The starting design was an antibody Fv seated against a largely helical face of a DUF1797 family protein from Limosilactobacillus. Nothing was measured at the bench: all structures and effects on binding were a model's predictions.

Target sequence: MKESELLVIIRRLIAMQNNDSRDRQKRTFKKFGIPLCDVTYIHSREEFIFVRYRPYERFRFDDIDLVAIEVFNCLYDLENTF

Starting design: VH: QVQLQESGPGLVKPSETLSLTCTVSGFSVGSGVWHWVRQAPGKGLEWLGVIMHRGRTYYNTPFTSRLTISVDTSKNQFSLKLSSVTAADTAVYYCARASLLALAHWGQGTLVTVSS VL: EIVLTQSPDFQSVTPKEKVTITCRASQSGNTVYHWYQQKPDQSPKLLIKHTSELESGIPSRFSGSGSGTDFTLTINSLEAEDAATYYCQQIGVSTATFGQGTKLEIK

Predicted complex (target, then binder):
């Protein structure tokens, strides 16, 4: 049985925090092959940078939950009619 | 270390508004995901609602008409107001912070009794 | 709208026994599942997050499993201090629900 999409997002973000091979870890999130947002984790500052592409928005978060929520909403935002 | 503490009146009269505040230390209230949960004496846990950045709130369905959760960043607090209370609203009220969508940090709880 | 039903409601158990508590969701959703322990006059304490991930500082005798709508908390060798009420929870972006609770007592 398939895991929830929310849990998948959470696990990807945790993997970024746990991968300290570089100071910055970046992941792009896509829906239907289209990049919709990216997340950068900066180990030295213990913070996330979230970038939504449409419309363009950029936020800094100390809290992984807020990042997970923004990624989830970006991928599953009902206002996106496409 | 994140610490949360509930405060407010322990006694509220029927039909009035129950008002509680959660004081947060060790973390900025504007940067987290904050929940209210209650527990009637001898009963189970009941989720009330959540507030997060940009003031985004979600309430448990039975409470949507009576519940307001808000944040005061200047005092590093978030608050609960429950209007038109009855004896059924007598409970211990907990504030909590989510981490990975799990409620990892809880206040000590405060009992609110609704009585004449 | 998701209702969580735990089983059993109450169990009297002997130390060193294996205890299994189940949680069944009325339907699936875009949510994650957790387990909490609550002792008398205390706040709930997170035990297991994301179905099976042990929270830091929780003894390894606790474990969680499950998928879909069926979830299980297991205590492999019960200690006297494990007498408590246990709650499952599902939680997502906009909603959360607790099970009704399972009370464990020591014989």
């Amino acid at each position: 049985m398939k895991e929830s999409e929310l849990l998948v997002i959470i696990r990807r973000l945790i993997a970024m925090q746990n991968n300290d091979s570089r100071d910055r870890q970046k992941r792009t999130f896509k829906k239907f092959g289209i990049p919709l947002c990216d997340v950068t984790y900066i180990h030295s500052r213990e913070e996330f940078i979230f970038v939504r592409y449409r419309p363009y928005e950029r936020f800094r978060f100390d809290d992984i939950d807020l990042v997970a929520i923004e990624v989830f909403n970006c991928l599953y935002d009902l206002e996106n009619t496409f | 270390q994140v610490q949360l503490q509930e405060s407010g009146p322990g006694l509220v009269k029927p039909s009035e508004t129950l008002s509680l505040t959660c004081t947060v230390s060790g973390f900025s209230v504007g940067s987290g995901v904050w929940h209210w949960v209650r527990q009637a004496p001898g009963k189970g846990l009941e989720w009330l609602g959540v507030i997060m950045h940009r003031g985004r709130t979600y309430y448990n369905t039975p409470f949507t008409s009576r519940l307001t959760i808000s944040v005061d960043t200047s005092k590093n607090q978030f608050s609960l107001k429950l209007s038109s209370v009855t004896a059924a609203d007598t409970a211990v009220y907990y504030c909590a912070r989510a981490s990975l969508l799990a409620l990892a940090h809880w206040g000590q709880g405060t009992l609110v009794t609704v009585s004449s | 709208e998701i209702v969580l039903t735990q089983s059993p409601d109450f169990q009297s158990v002997t130390p060193k026994e294996k205890v299994t508590i189940t949680c069944r969701a009325s339907q699936s959703g875009n949510t994650v599942y957790h387990w909490y322990q609550q002792k008398p006059d205390q706040s709930p304490k997170l035990l297991i997050k994301h179905t099976s991930e042990l929270e830091s500082g929780i003894p390894s005798r606790f474990s969680g499993s499950g998928s879909g709508t069926d979830f299980t908390l297991t205590i492999n060798s019960l200690e006297a201090e494990d007498a408590a009420t246990y709650y499952c929870q599902q939680i997502g972006v906009s909603t959360a629900t607790f099970g009704q609770g399972t009370k464990l007592e020591i014989k």

Binder residues carry H: for the heavy chain or L: for the light chain, and unprefixed residues belong to the target. Numbering is sequential along each chain and follows no antibody scheme.

CDR-H3 hydrogen-bonded to Asp65 through its backbone, with H:Leu100 and H:Leu101 against hydrophobic side chains and H:Arg97 paired with Asp63. CDR-H2 reached Glu57, Phe59, Phe61, Ile69 and Glu70, while the light chain covered Ser4, Glu5, Leu7 and Phe72.

## Mutant 1: CDR-L1 and L3

The substitutions were L:p.Gly29Arg, L:p.Asn30Leu and L:p.Val93Ile. The glycine had grazed Ser4, the asparagine had hydrogen-bonded to the Glu5 backbone and touched Phe72, and the valine had rested on Ile69 and Phe72.

Computed binding went down. L:Leu30 reached Tyr76 and L:Ile93 reached Leu6, but the extra packing perhaps failed to repay the lost hydrogen bond to Glu5.

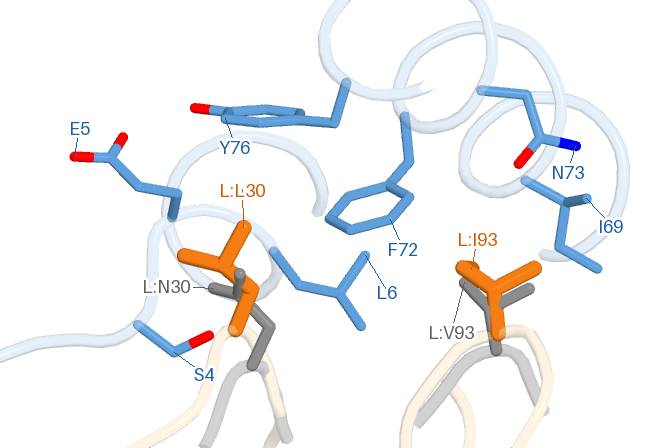
L:p.Asn30Leu and L:p.Val93Ile, old side chains in gray and new in orange, near target Glu5, Leu6, Phe72 and Tyr76 in blue. Throughout, dashed lines are the polar contacts of just the one model drawn; a bond that most other predictions lack is treated as absent in the text.

## Mutant 2: CDR-H3 and L1

H:p.Ser99His and H:p.Leu101Trp replaced residues whose backbones bonded to Asp65, the leucine also contacting Leu6 and Ile10. L:p.Thr31Arg replaced a backbone partner of Ser4.

The predicted effect was neutral, and the parent sequence stayed. H:Trp101 added packing with Asp65, Ala68 and Ile69, H:His99 lost its hydrogen bond, and L:Arg31 kept its own. Gain and loss may have cancelled.

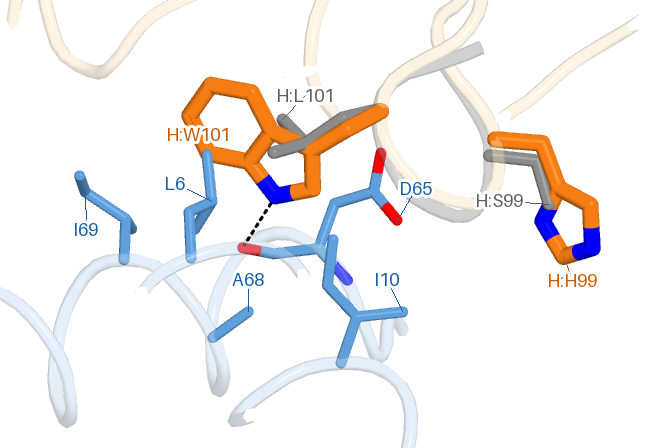
H:p.Leu101Trp and H:p.Ser99His with Leu6, Ile10, Asp65, Ala68 and Ile69.

## Mutant 3: CDR-H3 and L3

H:p.Ala98His enlarged a residue in faint contact with Asp65, and L:p.Val93Glu replaced the valine lying against Ile69 and Phe72.

Computed binding fell sharply. The Fv could not be placed reliably, so no contacts could be read. A carboxylate facing a hydrophobic patch was one plausible cause, and crowding by histidine another.

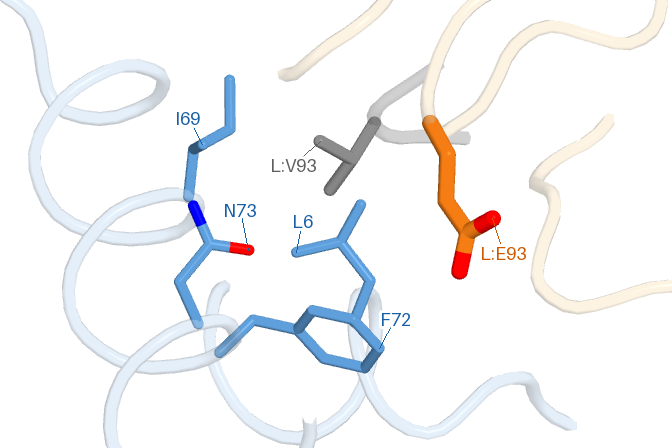
L:p.Val93Glu with Leu6, Ile69, Phe72 and Asn73.

## Mutant 4: CDR-H1, H3 and L1

This mutant combined H:p.Phe27Tyr, H:p.Leu100Ala and L:p.Val32Gly. The phenylalanine had skimmed Asp62 and Asp63, the leucine had covered Ile14 and Ile64, and the valine had met Leu7.

The predicted effect was strongly negative, and the binding arrangement became uncertain. Shortening the leucine and valine probably removed useful hydrophobic surface, although no substitution was tested alone.

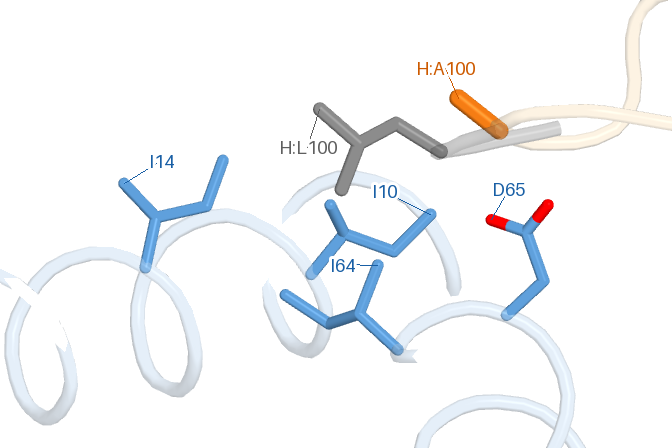
H:p.Leu100Ala with Ile10, Ile14, Ile64 and Asp65.

## Mutant 5: CDR-H1 and L1

H:p.Ser31Asn changed a serine lightly touching Asp63 and Leu66, while L:p.Thr31Val changed the backbone partner of Ser4.

Computed binding went up, and this became the parent sequence. L:Val31 kept the hydrogen bond, which needed no side-chain hydroxyl, and H:Asn31 added a glancing contact with Asp62. Such small differences did not clearly explain the gain.

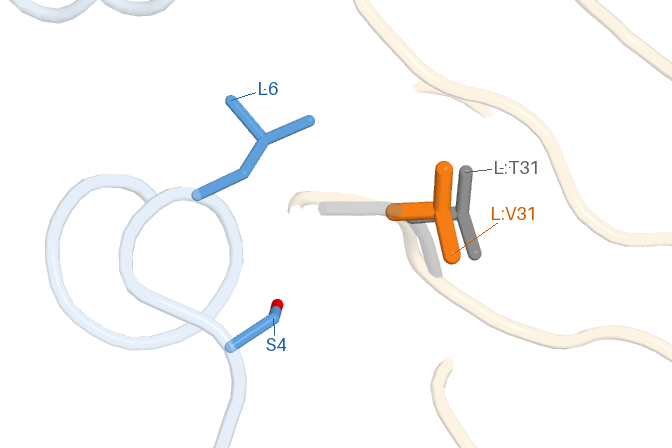
L:p.Thr31Val beside Ser4 and Leu6.

## Mutant 6: CDR-H1 and L1

Next came H:p.Gly32Asn, H:p.Val33Asn and L:p.Asn30Glu. The glycine had brushed Asp63 and Leu66, the valine had leaned on Leu66, and the asparagine had engaged Glu5 and Phe72.

The predicted effect was negative. Both new asparagines contacted Asp63, H:Asn33 through hydrogen bonds, and L:Glu30 added a bond to Ser4. Polar groups must shed water to form such bonds, so the return may have been small against losing valine on Leu66 and placing an acid beside Glu5.

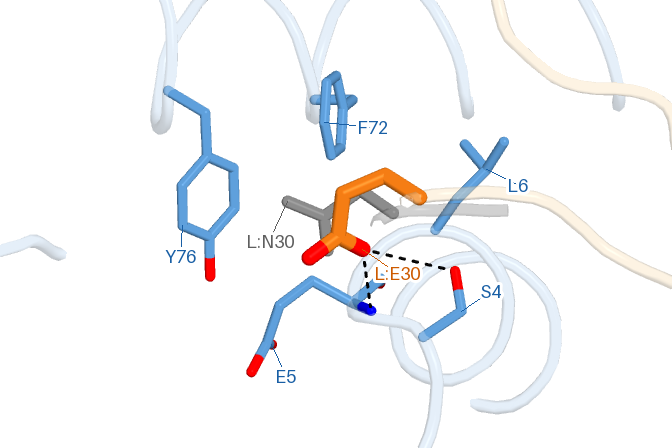
L:p.Asn30Glu with Ser4, Glu5 and Phe72.

## Mutant 7: CDR-H1, H3 and L3

H:p.Gly32Ala and L:p.Gly92Arg replaced glycines that had grazed the target, the former at Asp63 and Leu66, the latter at Leu6. H:p.Arg97Leu replaced the salt-bridge partner of Asp63.

Computed binding dropped steeply. H:Ala32 and L:Arg92 remained marginal, and H:Leu97 made no lasting contact. The missing salt bridge was the likeliest cause, though replacing glycines can also strain loops.

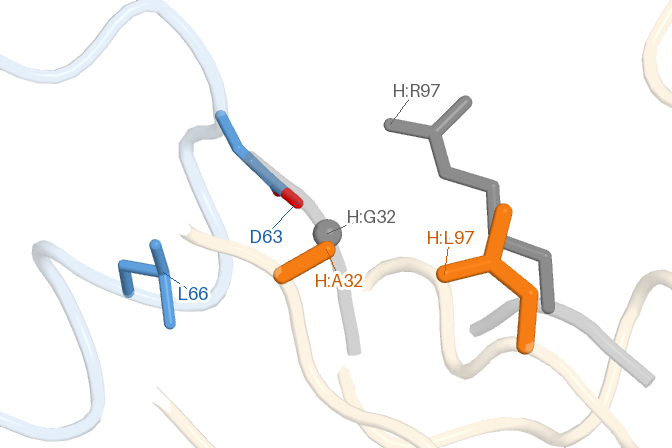
H:p.Gly32Ala and H:p.Arg97Leu with Asp63 and Leu66.

## Mutant 8: CDR-L1 and L3

L:p.Val31Thr restored threonine beside Ser4, L:p.Val32Leu lengthened the residue on Leu7, and L:p.Ile91Ala trimmed one that just reached Leu6.

The predicted effect was positive, and all three entered the parent sequence. L:Leu32 spanned Leu6 and Leu7, L:Thr31 kept the backbone bond, and L:Ala91 had no persistent contact. Leucine's longer reach offered a plausible, unisolated explanation.

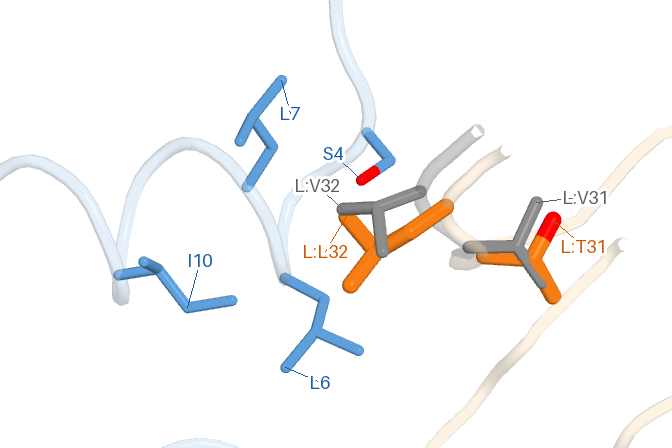
L:p.Val32Leu and L:p.Val31Thr with Ser4, Leu6, Leu7 and Ile10.

## Mutant 9: CDR-H2 and L3

H:p.Met52Tyr replaced a methionine resting on Ile69, and L:p.Thr95Ser altered a residue without a regular target partner.

Computed binding went far down. H:Tyr52 still met Ile69, but H:Arg56 lost its salt bridge to Glu70, H:Leu100 shifted from Ile14 to Ile10, and H:Leu101 left Ile10. A rigid ring may have unsettled an interface that accommodated flexible methionine.

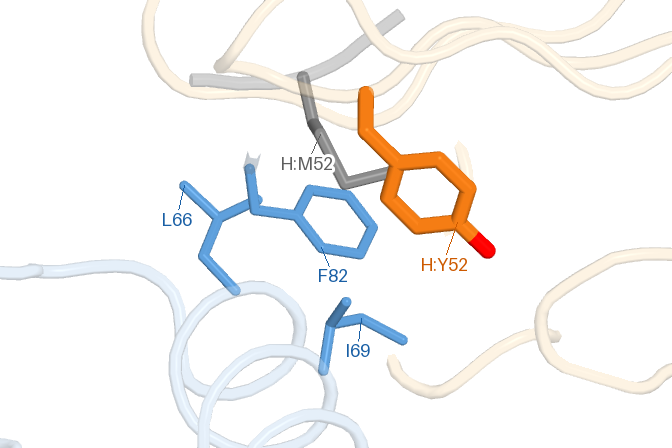
H:p.Met52Tyr with Leu66, Ile69 and Phe82.

## Mutant 10: CDR-H2, H3 and L3

Here H:p.Met52Tyr, at the Ile69 contact, joined H:p.Leu100Tyr and L:p.Gly92Ser. The leucine had covered Ile14 and Ile64, and the glycine had brushed Leu6.

A large negative effect was predicted. The new residues kept those contacts, while H:Leu101 lost one with Ile69 and L:His50 gained Ile10. Aromatic bulk possibly disturbed the fit, but the contacts scarcely explained so large a fall.

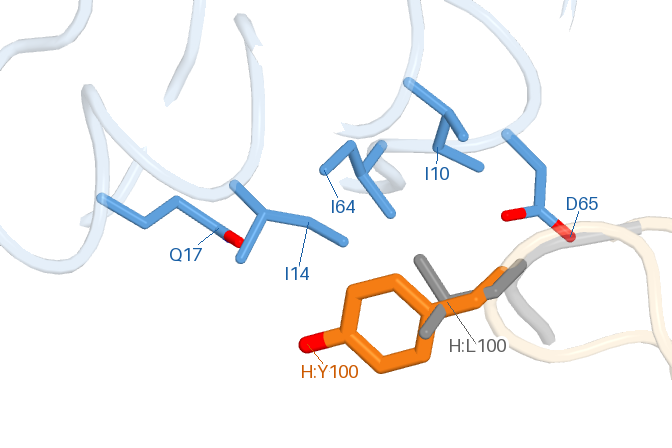
H:p.Leu100Tyr with Ile10, Ile14, Gln17 and Ile64.

## Mutant 11: CDR-H2 and H3

H:p.Met52Tyr and H:p.Leu100Tyr were tried as a pair, replacing the partner of Ile69 and that of Ile14 and Ile64.

Computed binding again fell heavily, so the light-chain serine was not needed for the loss. H:Ser99 regained its backbone bond to Asp65, but the salt bridges from H:Arg56 to Glu70 and from L:Glu53 to Arg11 disappeared. H:Tyr52, shared by three steep declines, was the leading suspect.

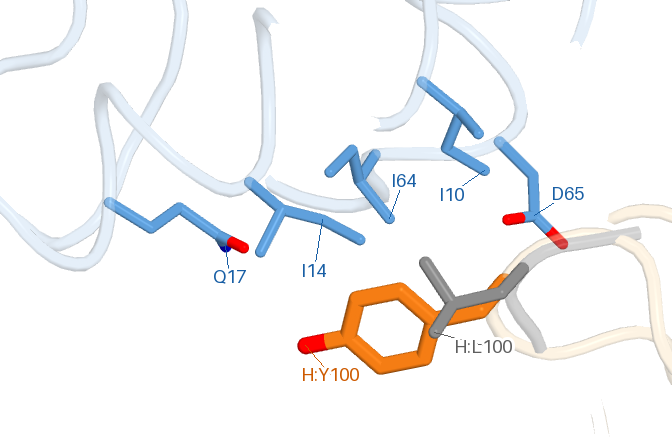
H:p.Leu100Tyr beside Ile14, Gln17, Ile64 and Asp65.

## Mutant 12: CDR-H2, H3 and L1

The substitutions were H:p.His53Asn, H:p.Ala98Thr and L:p.Thr31Val. The histidine had lain against Phe61, Leu66 and Glu70, hydrogen-bonding to the last. The alanine had grazed Asp65, and the threonine's backbone had bonded to Ser4.

Computed binding rose, giving a new parent sequence. H:Asn53 kept Phe61, Leu66 and the Glu70 bond, and L:Val31 kept Ser4. H:Thr98 hydrogen-bonded to Asp65, which H:Val33 now also touched, while H:Arg54 lost its bridge to Glu57. A small hydroxyl donor suits a carboxylate and may have helped, though the credit could not be divided.

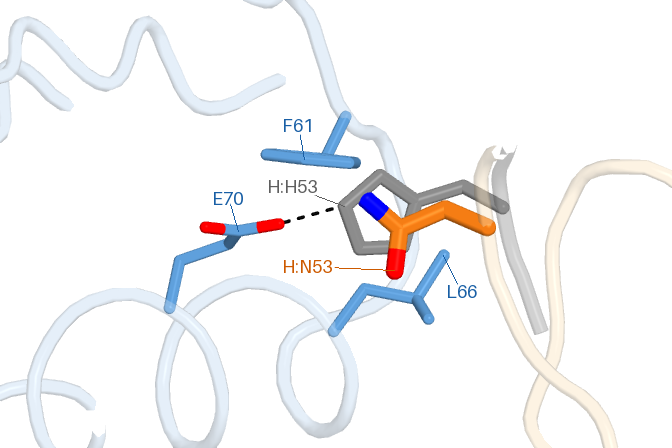
H:p.His53Asn with Phe61, Leu66 and Glu70.

## Mutant 13: CDR-H3 and L1

H:p.Leu100Glu put an acid where leucine had met Ile14 and Ile64, accompanied by L:p.Val31Thr at the Ser4 contact.

The predicted effect was negative. Backbone bonds survived, but H:Glu100 lost Ile64. Since L:Thr31 had appeared in an improved mutant, the likelier cause was a negative charge beside Ile14 and Asp65.

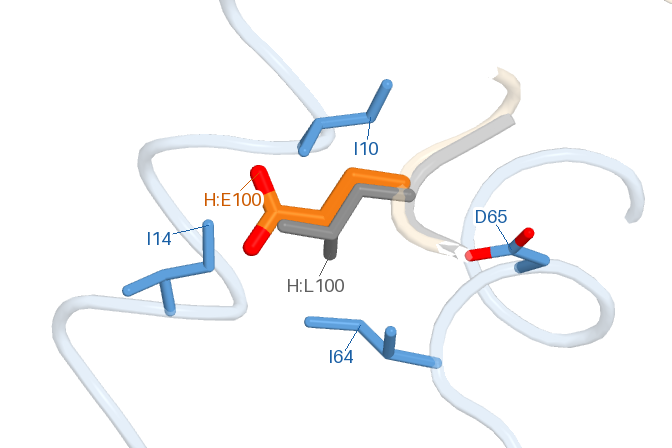
H:p.Leu100Glu with Ile10, Ile14, Ile64 and Asp65.

## Mutant 14: CDR-H2, H3 and L3

H:p.Arg54Tyr replaced an arginine that touched Phe59 and by now paired with Glu70, close to the like-charged Arg52. H:p.Arg97Tyr replaced the partner of Asp63, and L:p.Val93Ile enlarged the residue on Leu6, Ile69 and Phe72.

Computed binding declined. H:Tyr54 retained Phe59, H:Tyr97 only skimmed Asp63, L:Ile93 added nothing, and H:Val33 left Asp65. Neutral rings probably could not make up for the lost salt bridges.

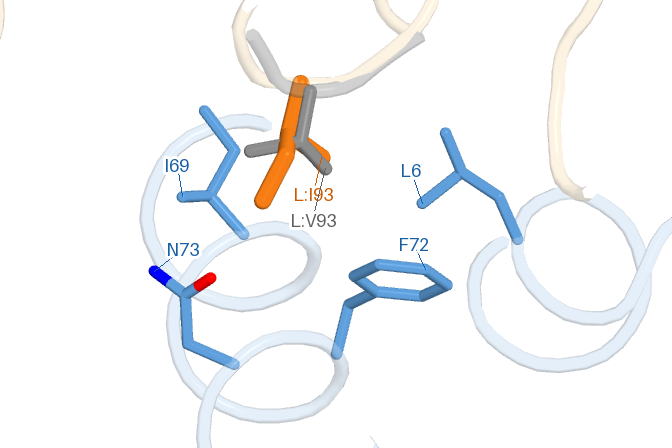
L:p.Val93Ile with Leu6, Ile69, Phe72 and Asn73.

## Mutant 15: CDR-H3 and L2

H:p.Leu100His changed the residue on Ile14 and Ile64, and L:p.Glu53Gln neutralized the salt-bridge partner of Arg11.

Computed binding held roughly level, and the parent sequence was retained. H:His100 kept Ile14 and the Asp65 bond but lost Ile64, L:Gln53 disengaged, and L:His50 gained Ile10. The Arg11 bridge may have contributed little, as is common for surface ion pairs.

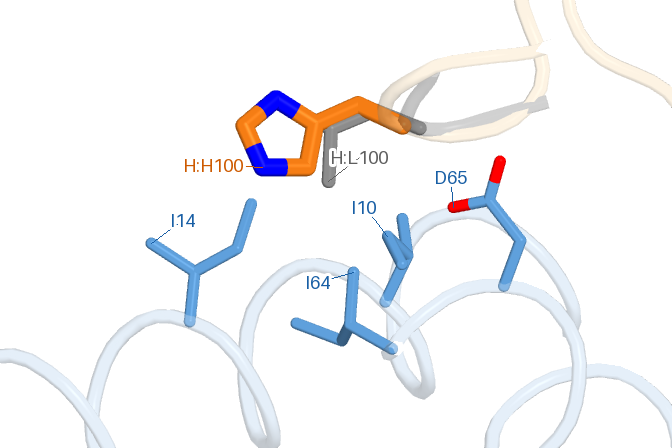
H:p.Leu100His with Ile10, Ile14, Ile64 and Asp65.

## Mutant 16: CDR-H1 and L3

H:p.Gly30Arg replaced a glycine in slight contact with Leu66, and L:p.Thr95Ser changed a residue with no stable target contact.

The predicted effect was negligible, and neither was kept. H:Arg30 only grazed Leu66 and L:Ser95 found no partner, suggesting that both positions were peripheral.

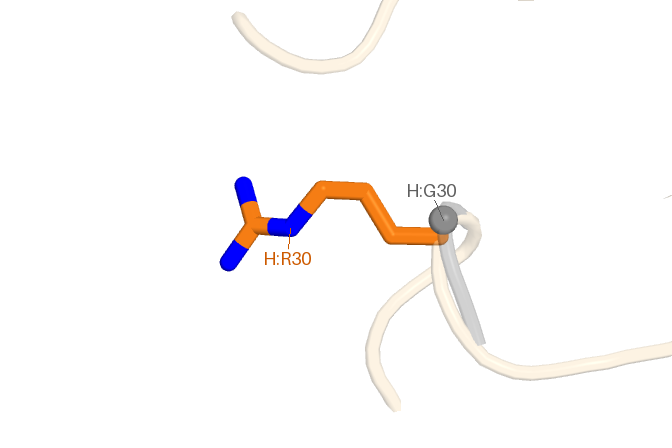
H:p.Gly30Arg, with no target residue near enough to be drawn.

## The final design

Mutant 12 was the best overall, with computed binding far above the start and a confidently predicted interface. It carried H:p.Ser31Asn, H:p.His53Asn, H:p.Ala98Thr, L:p.Thr31Val, L:p.Val32Leu and L:p.Ile91Ala.

Final sequence: VH: QVQLQESGPGLVKPSETLSLTCTVSGFSVGNGVWHWVRQAPGKGLEWLGVIMNRGRTYYNTPFTSRLTISVDTSKNQFSLKLSSVTAADTAVYYCARTSLLALAHWGQGTLVTVSS VL: EIVLTQSPDFQSVTPKEKVTITCRASQSGNVLYHWYQQKPDQSPKLLIKHTSELESGIPSRFSGSGSGTDFTLTINSLEAEDAATYYCQQAGVSTATFGQGTKLEIK

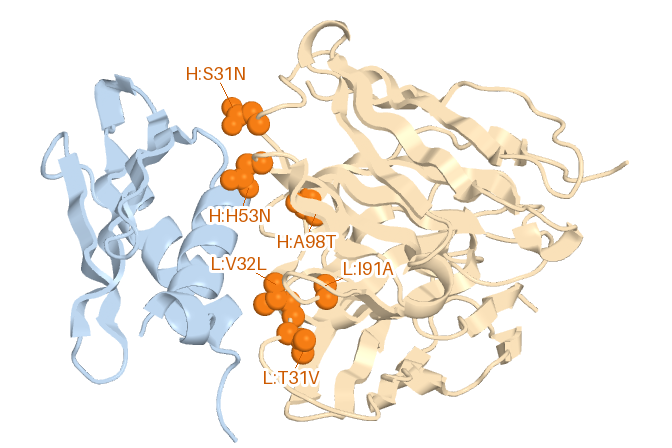
The final complex, target in pale blue and binder in pale orange, with side chains differing from the start as orange spheres.

The predictions favored aliphatic side chains against the target's helices: H:Leu100 on Ile14 and Ile64, H:Leu101 on Leu6, Ile10 and Ile69, L:Leu32 on Leu6 and Leu7, L:Val93 on Leu6, Ile69 and Phe72, and flexible H:Met52 on Ile69. H:His100 and H:Trp101 appeared tolerable in the combinations tried.

At the target's acids, they favored positive charges and compact hydrogen-bond donors: H:Arg97 at Asp63, H:Asn31 at Asp62, H:Thr98 and the CDR-H3 backbone at Asp65, and H:Asn53, H:Arg54 and H:Arg56 at Glu70. L:Asn30 bonded to the Glu5 backbone, while the Ser4 bond survived every side chain tried at L:31.

Because substitutions always came in groups, the cautions remained inferences. The predictions argued against tyrosine at H:52, removing H:Arg97, placing acids at H:100 or L:93, shrinking H:100 and L:32, and trading the hydrophobic contact of H:Val33 for extra hydrogen bonds.